# Fitting an Antibody to Molt-Inhibiting Hormone

How does an antibody grip a surface where oily and aromatic side chains lie among charged ones? It has to cover the nonpolar parts without stranding polar groups away from both water and partners. Our target, molt-inhibiting hormone from the crab Cancer pagurus, poses this problem across its helices and loops.

Target sequence: RVINDDCPNLIGNRDLYKKVEWICEDCSNIFRNTGMATLCRKNCFFNEDFLWCVYATERTEEMSQLRQWVGILGAGRE

Starting antibody variable domains: VH: QVQLVQSGAEVKKPGASVKVSCKAFGYTSTDDIFHWVRQAPGQGLEWVGWIYMEDGITRYAQKFQGRVTMTRDTSISTAYMELSRLRSDDTAVYYCARSRLHKLGAMDSWGQGTMVTVSS VL: DIQMTQSPSSVSASVGDRVTIACQASQYIKNNLNWYQQRPGKAPQLLIYKGSNLQSGVPSRFSGSGSGTDFTLTINSLQPEDFATYYCQQFASNSLTFGGGTKLEIK

Every structure here, like every gain, loss or tie, is a computational estimate rather than a measurement. Binder residues are marked heavy or light, and all others belong to the target. Numbering runs sequentially along each chain. Each step makes one or more swaps in the current lead, the best design so far.

## The light-chain loops and heavy CDR2

Say we engineer light K30Q into the binder. Gain, loss, or no real change in binding?

Prediction: No real change. Light Lys30, in CDR1, only grazes Ile30, Phe31 and Glu58, and glutamine finds no lasting partner. Elsewhere, a new salt bridge from heavy Glu54 to Arg67 may offset a lost hydrogen bond from light Asn32 to Tyr55. Lysine stays.

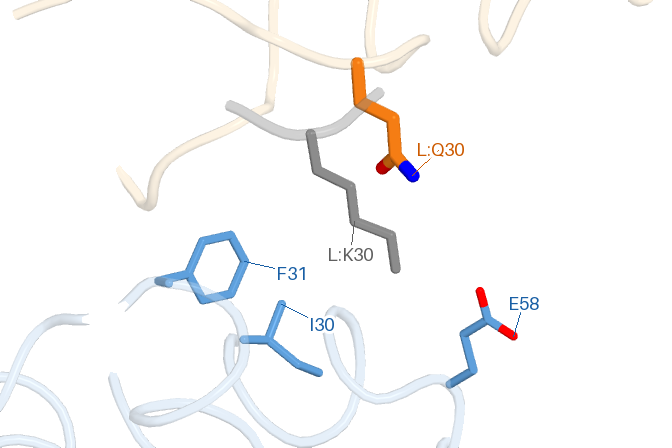
Light K30Q, with the old side chain gray, the new one orange, and target Ile30, Phe31 and Glu58 blue. Each close-up shows one of several predicted models, with close polar atoms joined by dashes; the discussion ignores those that don't recur across predictions.

True or false: compared with the current lead, light N94Y changes binding very little.

Prediction: False; binding deteriorates. In CDR3, light Asn94 hydrogen-bonds to Asp49 and the Glu48 backbone while resting against Trp52. Tyrosine gives up all of this and merely brushes Asn33. Its ring is probably too large for the niche, and the swap is dropped.

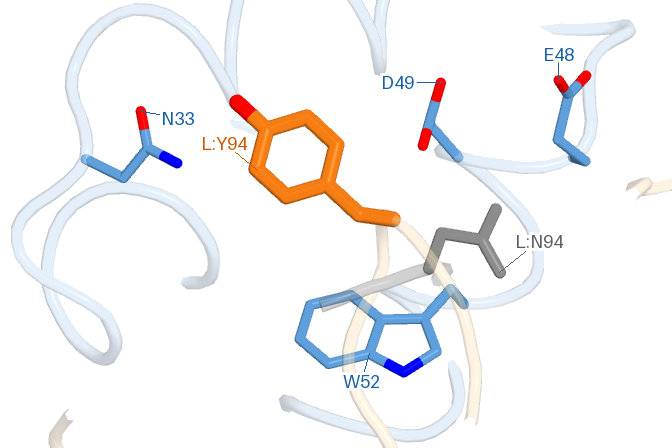
Light N94Y beside target Asn33, Glu48, Asp49 and Trp52.

My colleague thinks heavy Y52I + light A92L binds more poorly than the current lead. Do you agree?

Prediction: Yes, more poorly. Heavy Tyr52, in CDR2, lies against Leu51 and hydrogen-bonds to Arg67; isoleucine has no hydroxyl and hardly reaches Leu51. Leucine at light 92, in CDR3, adds Trp52 to alanine's contact with Phe31. The binder shifts, and heavy Asp31 loses its salt bridge to Arg67. We cannot blame either swap alone, and neither is kept.

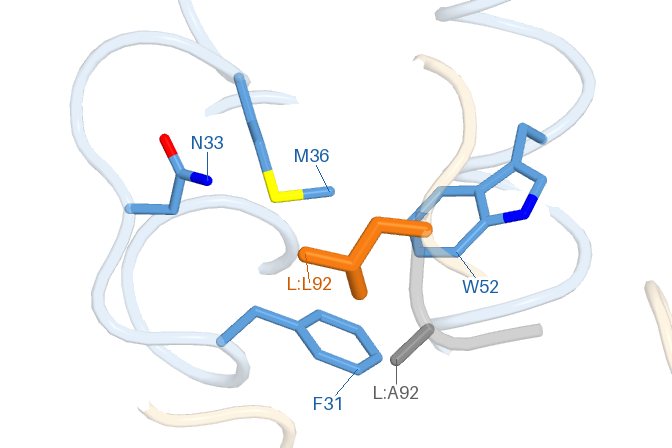
Light A92L beside target Phe31, Asn33, Met36 and Trp52.

Would light F91S bind less well than the current lead?

Prediction: Yes, less well. Light Phe91 sets its CDR3 ring against Trp52 and Tyr55, whereas serine offers only a backbone hydrogen bond to Trp52. The salt bridge from heavy Arg59 to Glu48 also goes. In this setting the ring seems to steady the interface, and it stays.

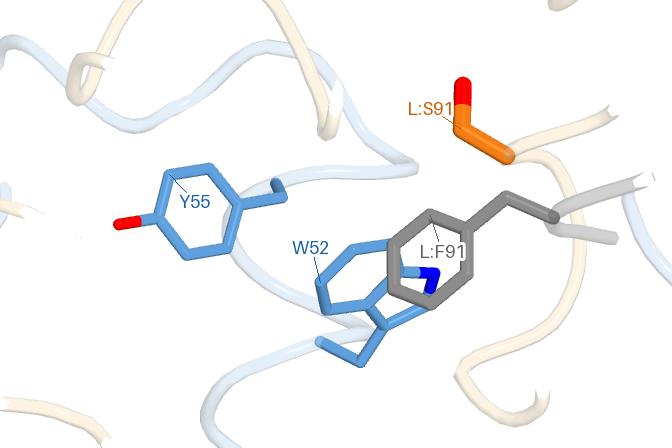
Light F91S beside target Trp52 and Tyr55.

## Heavy CDR3 near Tyr55

How would you describe the impact of heavy H102S on binding?

Prediction: Negligible, most likely. Histidine and serine both just skim Tyr55 and Thr60, so there appears to be little to lose. Histidine remains.

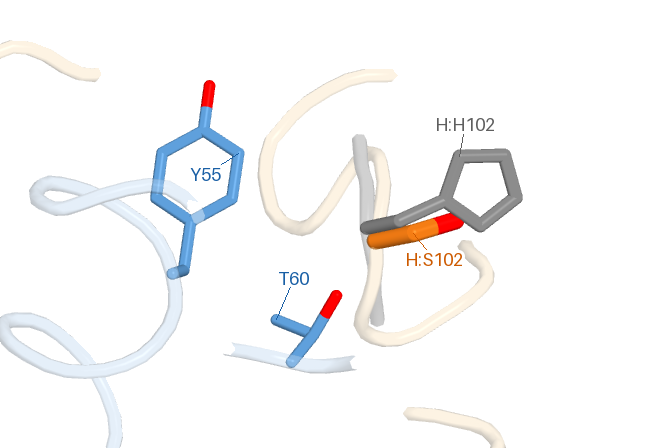
Heavy H102S beside target Tyr55 and Thr60.

Which label fits heavy K103V: gain, loss or neutral?

Prediction: Gain. Lysine and valine each scarcely meet Tyr55, so the contacts do not explain it. Perhaps branched valine stiffens the loop, or shedding a charge helps. The swap joins the current lead.

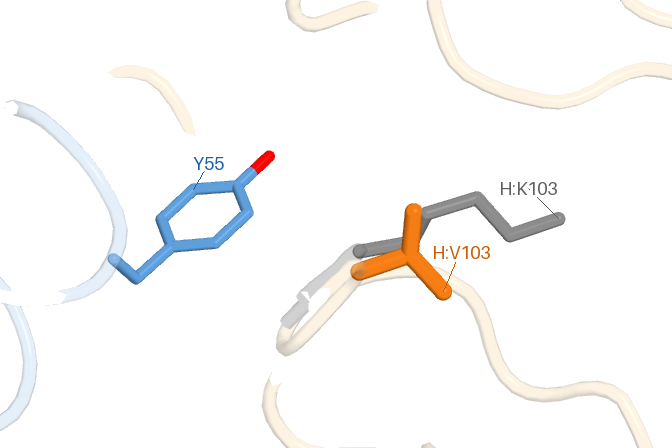
Heavy K103V beside target Tyr55.

## Both CDR3 loops around Trp52

Say we now introduce light A92G. Gain, loss, or no real change?

Prediction: Gain. Light Ala92 now only brushes Phe31 and Trp52, as does glycine, but other residues engage. Light Lys30 meets Phe31, light Asn32 settles against Tyr55, and light Ser93 makes a backbone hydrogen bond to Trp52. Removing the methyl may let the loop fit more closely. Glycine is carried forward.

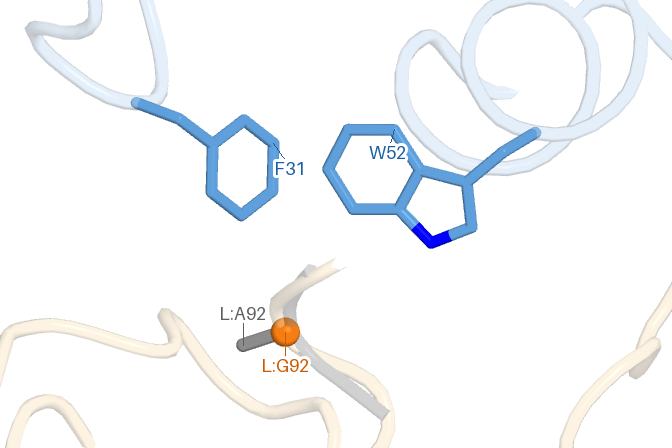
Light A92G beside target Phe31 and Trp52.

True or false: heavy L104F + light N94P changes binding very little.

Prediction: False; binding improves. Heavy Leu104 touches Tyr55, while phenylalanine spans Tyr55 and Leu51, taking over the latter from heavy Leu101. Light Pro94 gives up asparagine's hydrogen bonds and nestles against Met36, Asp49 and Trp52. Broader nonpolar coverage plausibly helps, though the credit belongs to the pair. Both swaps are kept.

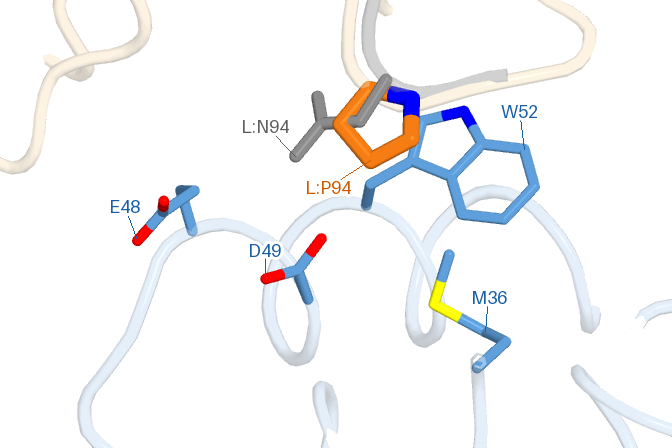
Light N94P beside target Met36, Glu48, Asp49 and Trp52.

Is it true, as my colleague expects, that light F91S weakens this current lead?

Prediction: No, binding is comparable. Serine loses the ring's contacts with Trp52 and Tyr55 but retains a backbone hydrogen bond to Trp52. Heavy Phe104 moves from Leu51 to Trp52, and heavy Leu101 returns to Leu51. That cover may explain why a previously costly swap is now tolerated. Light Phe91 stays.

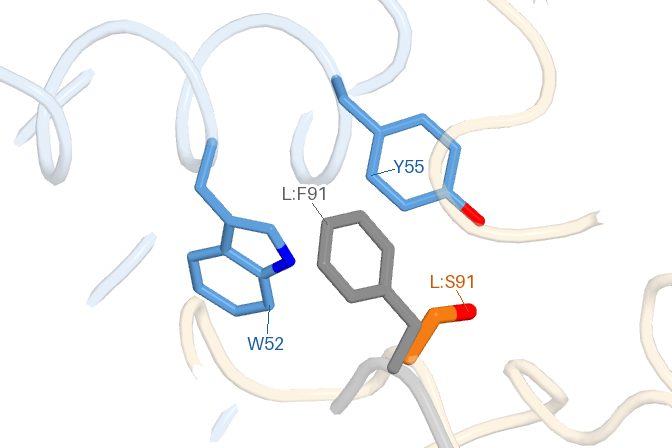
Light F91S with target Trp52 and Tyr55.

## Light CDR1 between Phe31 and Tyr55

Would light N32E bind less well than the current lead?

Prediction: No, slightly better. Light Asn32 touches Tyr55 and hydrogen-bonds to it. The longer glutamate does both and also reaches Phe31, while light Lys30 picks up Ile30. The extra reach probably accounts for the small gain, and glutamate is adopted.

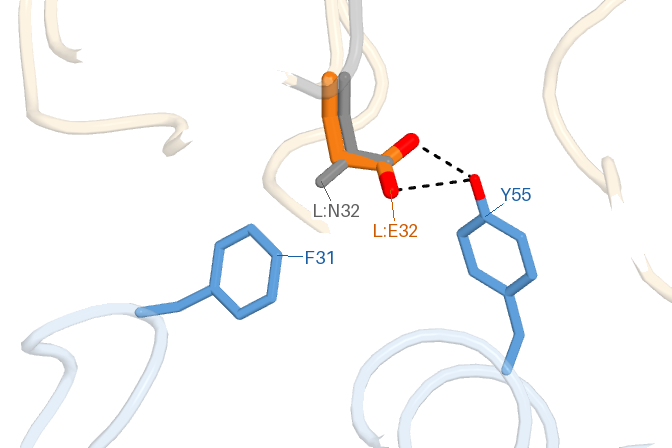
Light N32E beside target Phe31 and Tyr55.

How would you describe the impact of light E32M?

Prediction: Negative, most likely. Methionine still lies against Phe31 and Tyr55 but loses the hydrogen bond, and light Lys30 lets go of Ile30. Length alone seems insufficient without a polar tip for the tyrosine hydroxyl. Glutamate remains.

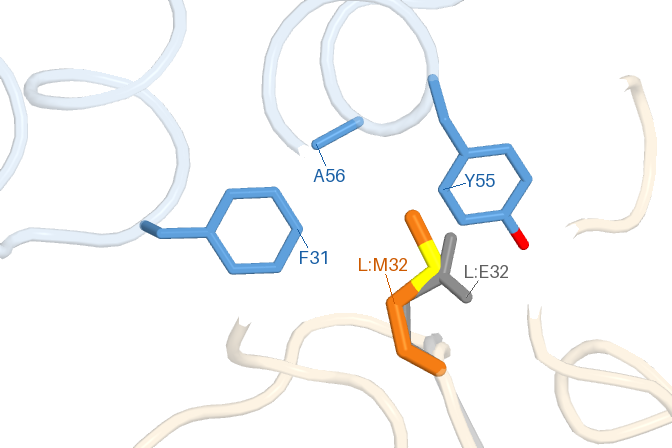
Light E32M beside target Phe31, Tyr55 and Ala56.

## The helical face and its edges

Gain, loss or neutral: how would you label heavy H102S in the current lead?

Prediction: Neutral. Once again, either residue only skirts Tyr55 and Thr60. Heavy Leu101 gains contact with Leu51, while light Phe91 loses its backbone hydrogen bond to Trp52. The swap is set aside.

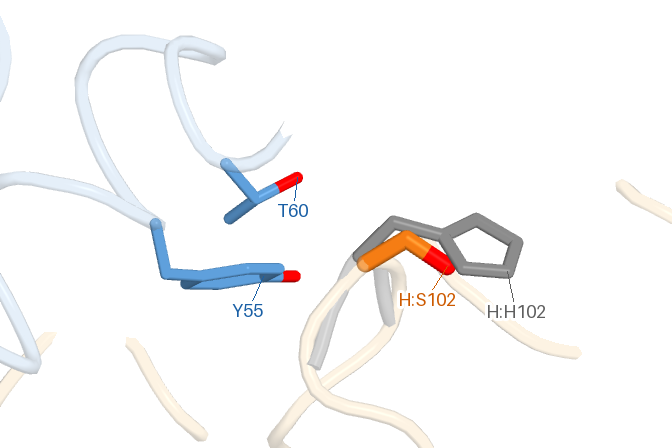
Heavy H102S with target Tyr55 and Thr60.

Say we build in heavy F104M. Gain, loss, or no real change?

Prediction: No real change. Methionine keeps phenylalanine's contacts with Leu51 and Tyr55 and adds Trp52, although heavy Asp31 loses its bridge to Arg67 and heavy Leu101 leaves Met63. Nonpolar reach apparently serves as well as a ring. Phenylalanine stays.

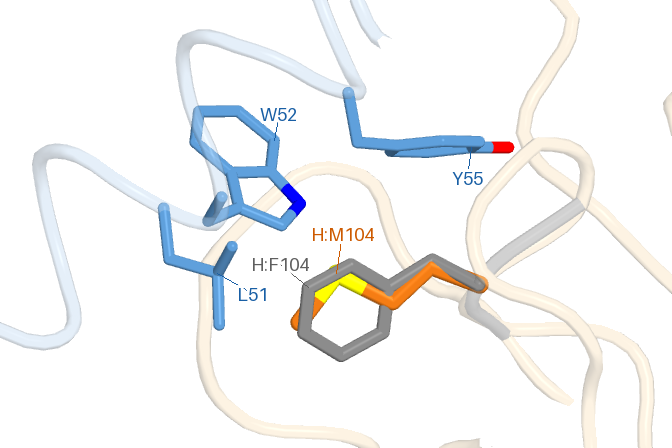
Heavy F104M beside target Leu51, Trp52 and Tyr55.

True or false: light P94S changes binding very little.

Prediction: True. Serine, like proline, touches Asp49 and Trp52; it trades Met36 for Glu48 and hydrogen-bonds to Asp49. Salt bridges from heavy Arg59 to Asp49 and light Lys30 to Glu58 disappear. The niche seems to accept compact residues, polar or not. Proline is retained.

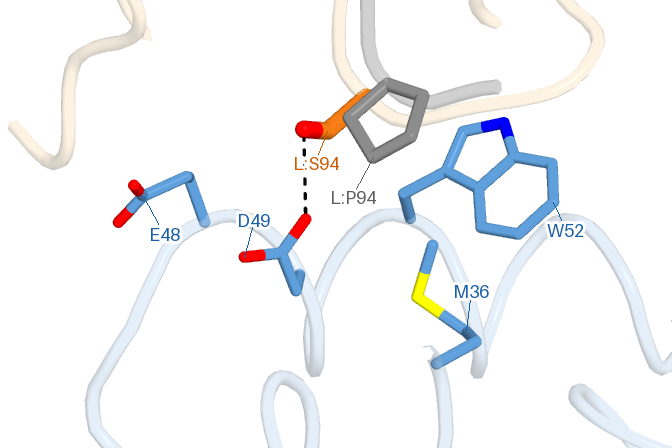
Light P94S beside target Met36, Glu48, Asp49 and Trp52.

My colleague suspects that light K50E binds more poorly than the current lead. What is your opinion?

Prediction: Binding is comparable. Light Lys50, in CDR2, hardly reaches Tyr55, whereas glutamate hydrogen-bonds to it. The new bond may only repay the cost of taking water from a carboxylate. Lysine stays.

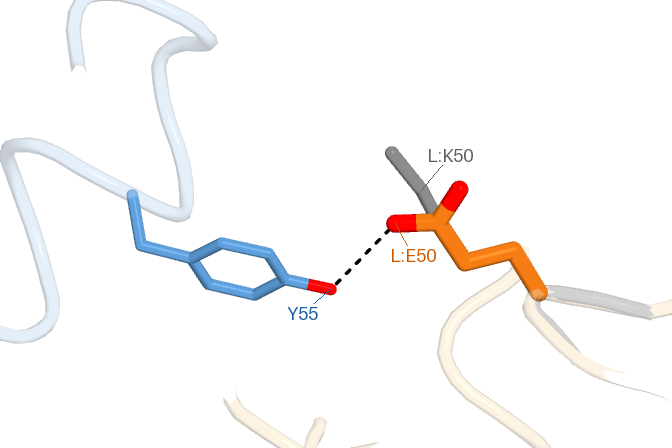
Light K50E beside target Tyr55.

Would light G92F bind less well than the current lead?

Prediction: Yes, less well. Glycine only grazes Phe31 and Trp52, while phenylalanine leans on Ile30. However, light Lys30 loses Ile30, and light Tyr28 loses Phe31 and Arg32. The added bulk appears to displace useful contacts, and the swap is dropped.

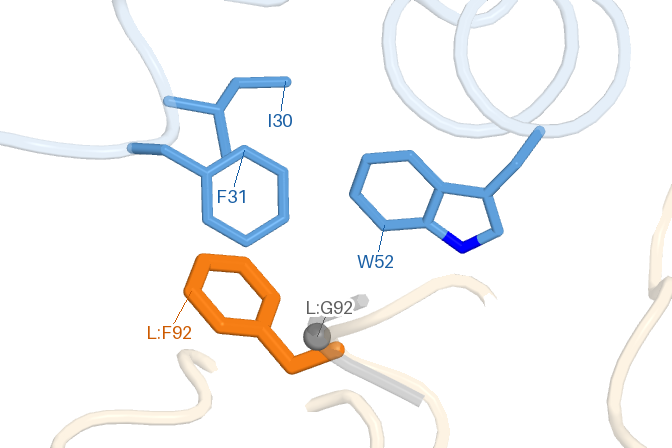
Light G92F beside target Ile30, Phe31 and Trp52.

## The whole interface

The best design carries heavy K103V + L104F and light N32E + A92G + N94P, and is predicted to bind far better than the start.

Its sequence: VH: QVQLVQSGAEVKKPGASVKVSCKAFGYTSTDDIFHWVRQAPGQGLEWVGWIYMEDGITRYAQKFQGRVTMTRDTSISTAYMELSRLRSDDTAVYYCARSRLHVFGAMDSWGQGTMVTVSS VL: DIQMTQSPSSVSASVGDRVTIACQASQYIKNELNWYQQRPGKAPQLLIYKGSNLQSGVPSRFSGSGSGTDFTLTINSLQPEDFATYYCQQFGSPSLTFGGGTKLEIK

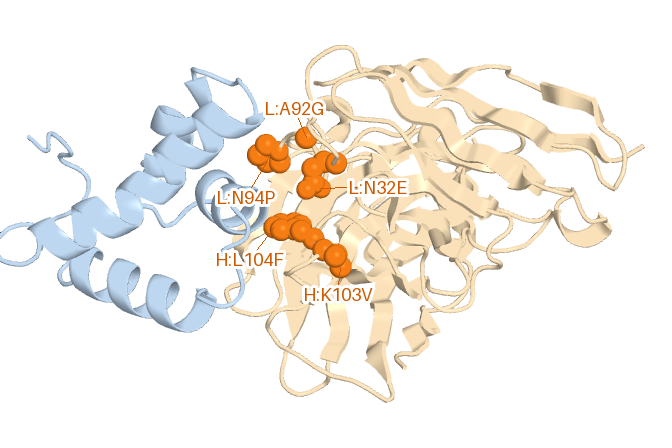
The final complex, with the target pale blue, the binder pale orange, and side chains that differ from the start as orange spheres.

So what does this target want? The predictions favor nonpolar cover over Leu51, Trp52 and Tyr55, from phenylalanine or methionine at heavy 104 together with light Phe91. They favor a compact proline or serine at light 94, glycine at light 92, valine over lysine at heavy 103, and a hydrogen-bonding side chain at light 32, with glutamate slightly ahead.

Around this center, the modelled interface pairs heavy Asp31 and heavy Tyr52 with Arg67, and heavy Arg59 with Glu48 and Asp49. Heavy Trp50 covers Leu51, heavy Ile57 meets Phe46, and light Tyr28 meets Phe31, though none of these positions is tested alone. Heavy 102 and light 50 tolerate the swaps tried.

The predictions argue against bulk at light 92 or light 94, against losing the polar tip at light 32, and against removing the ring at light 91 without a neighbor suited to take over its packing.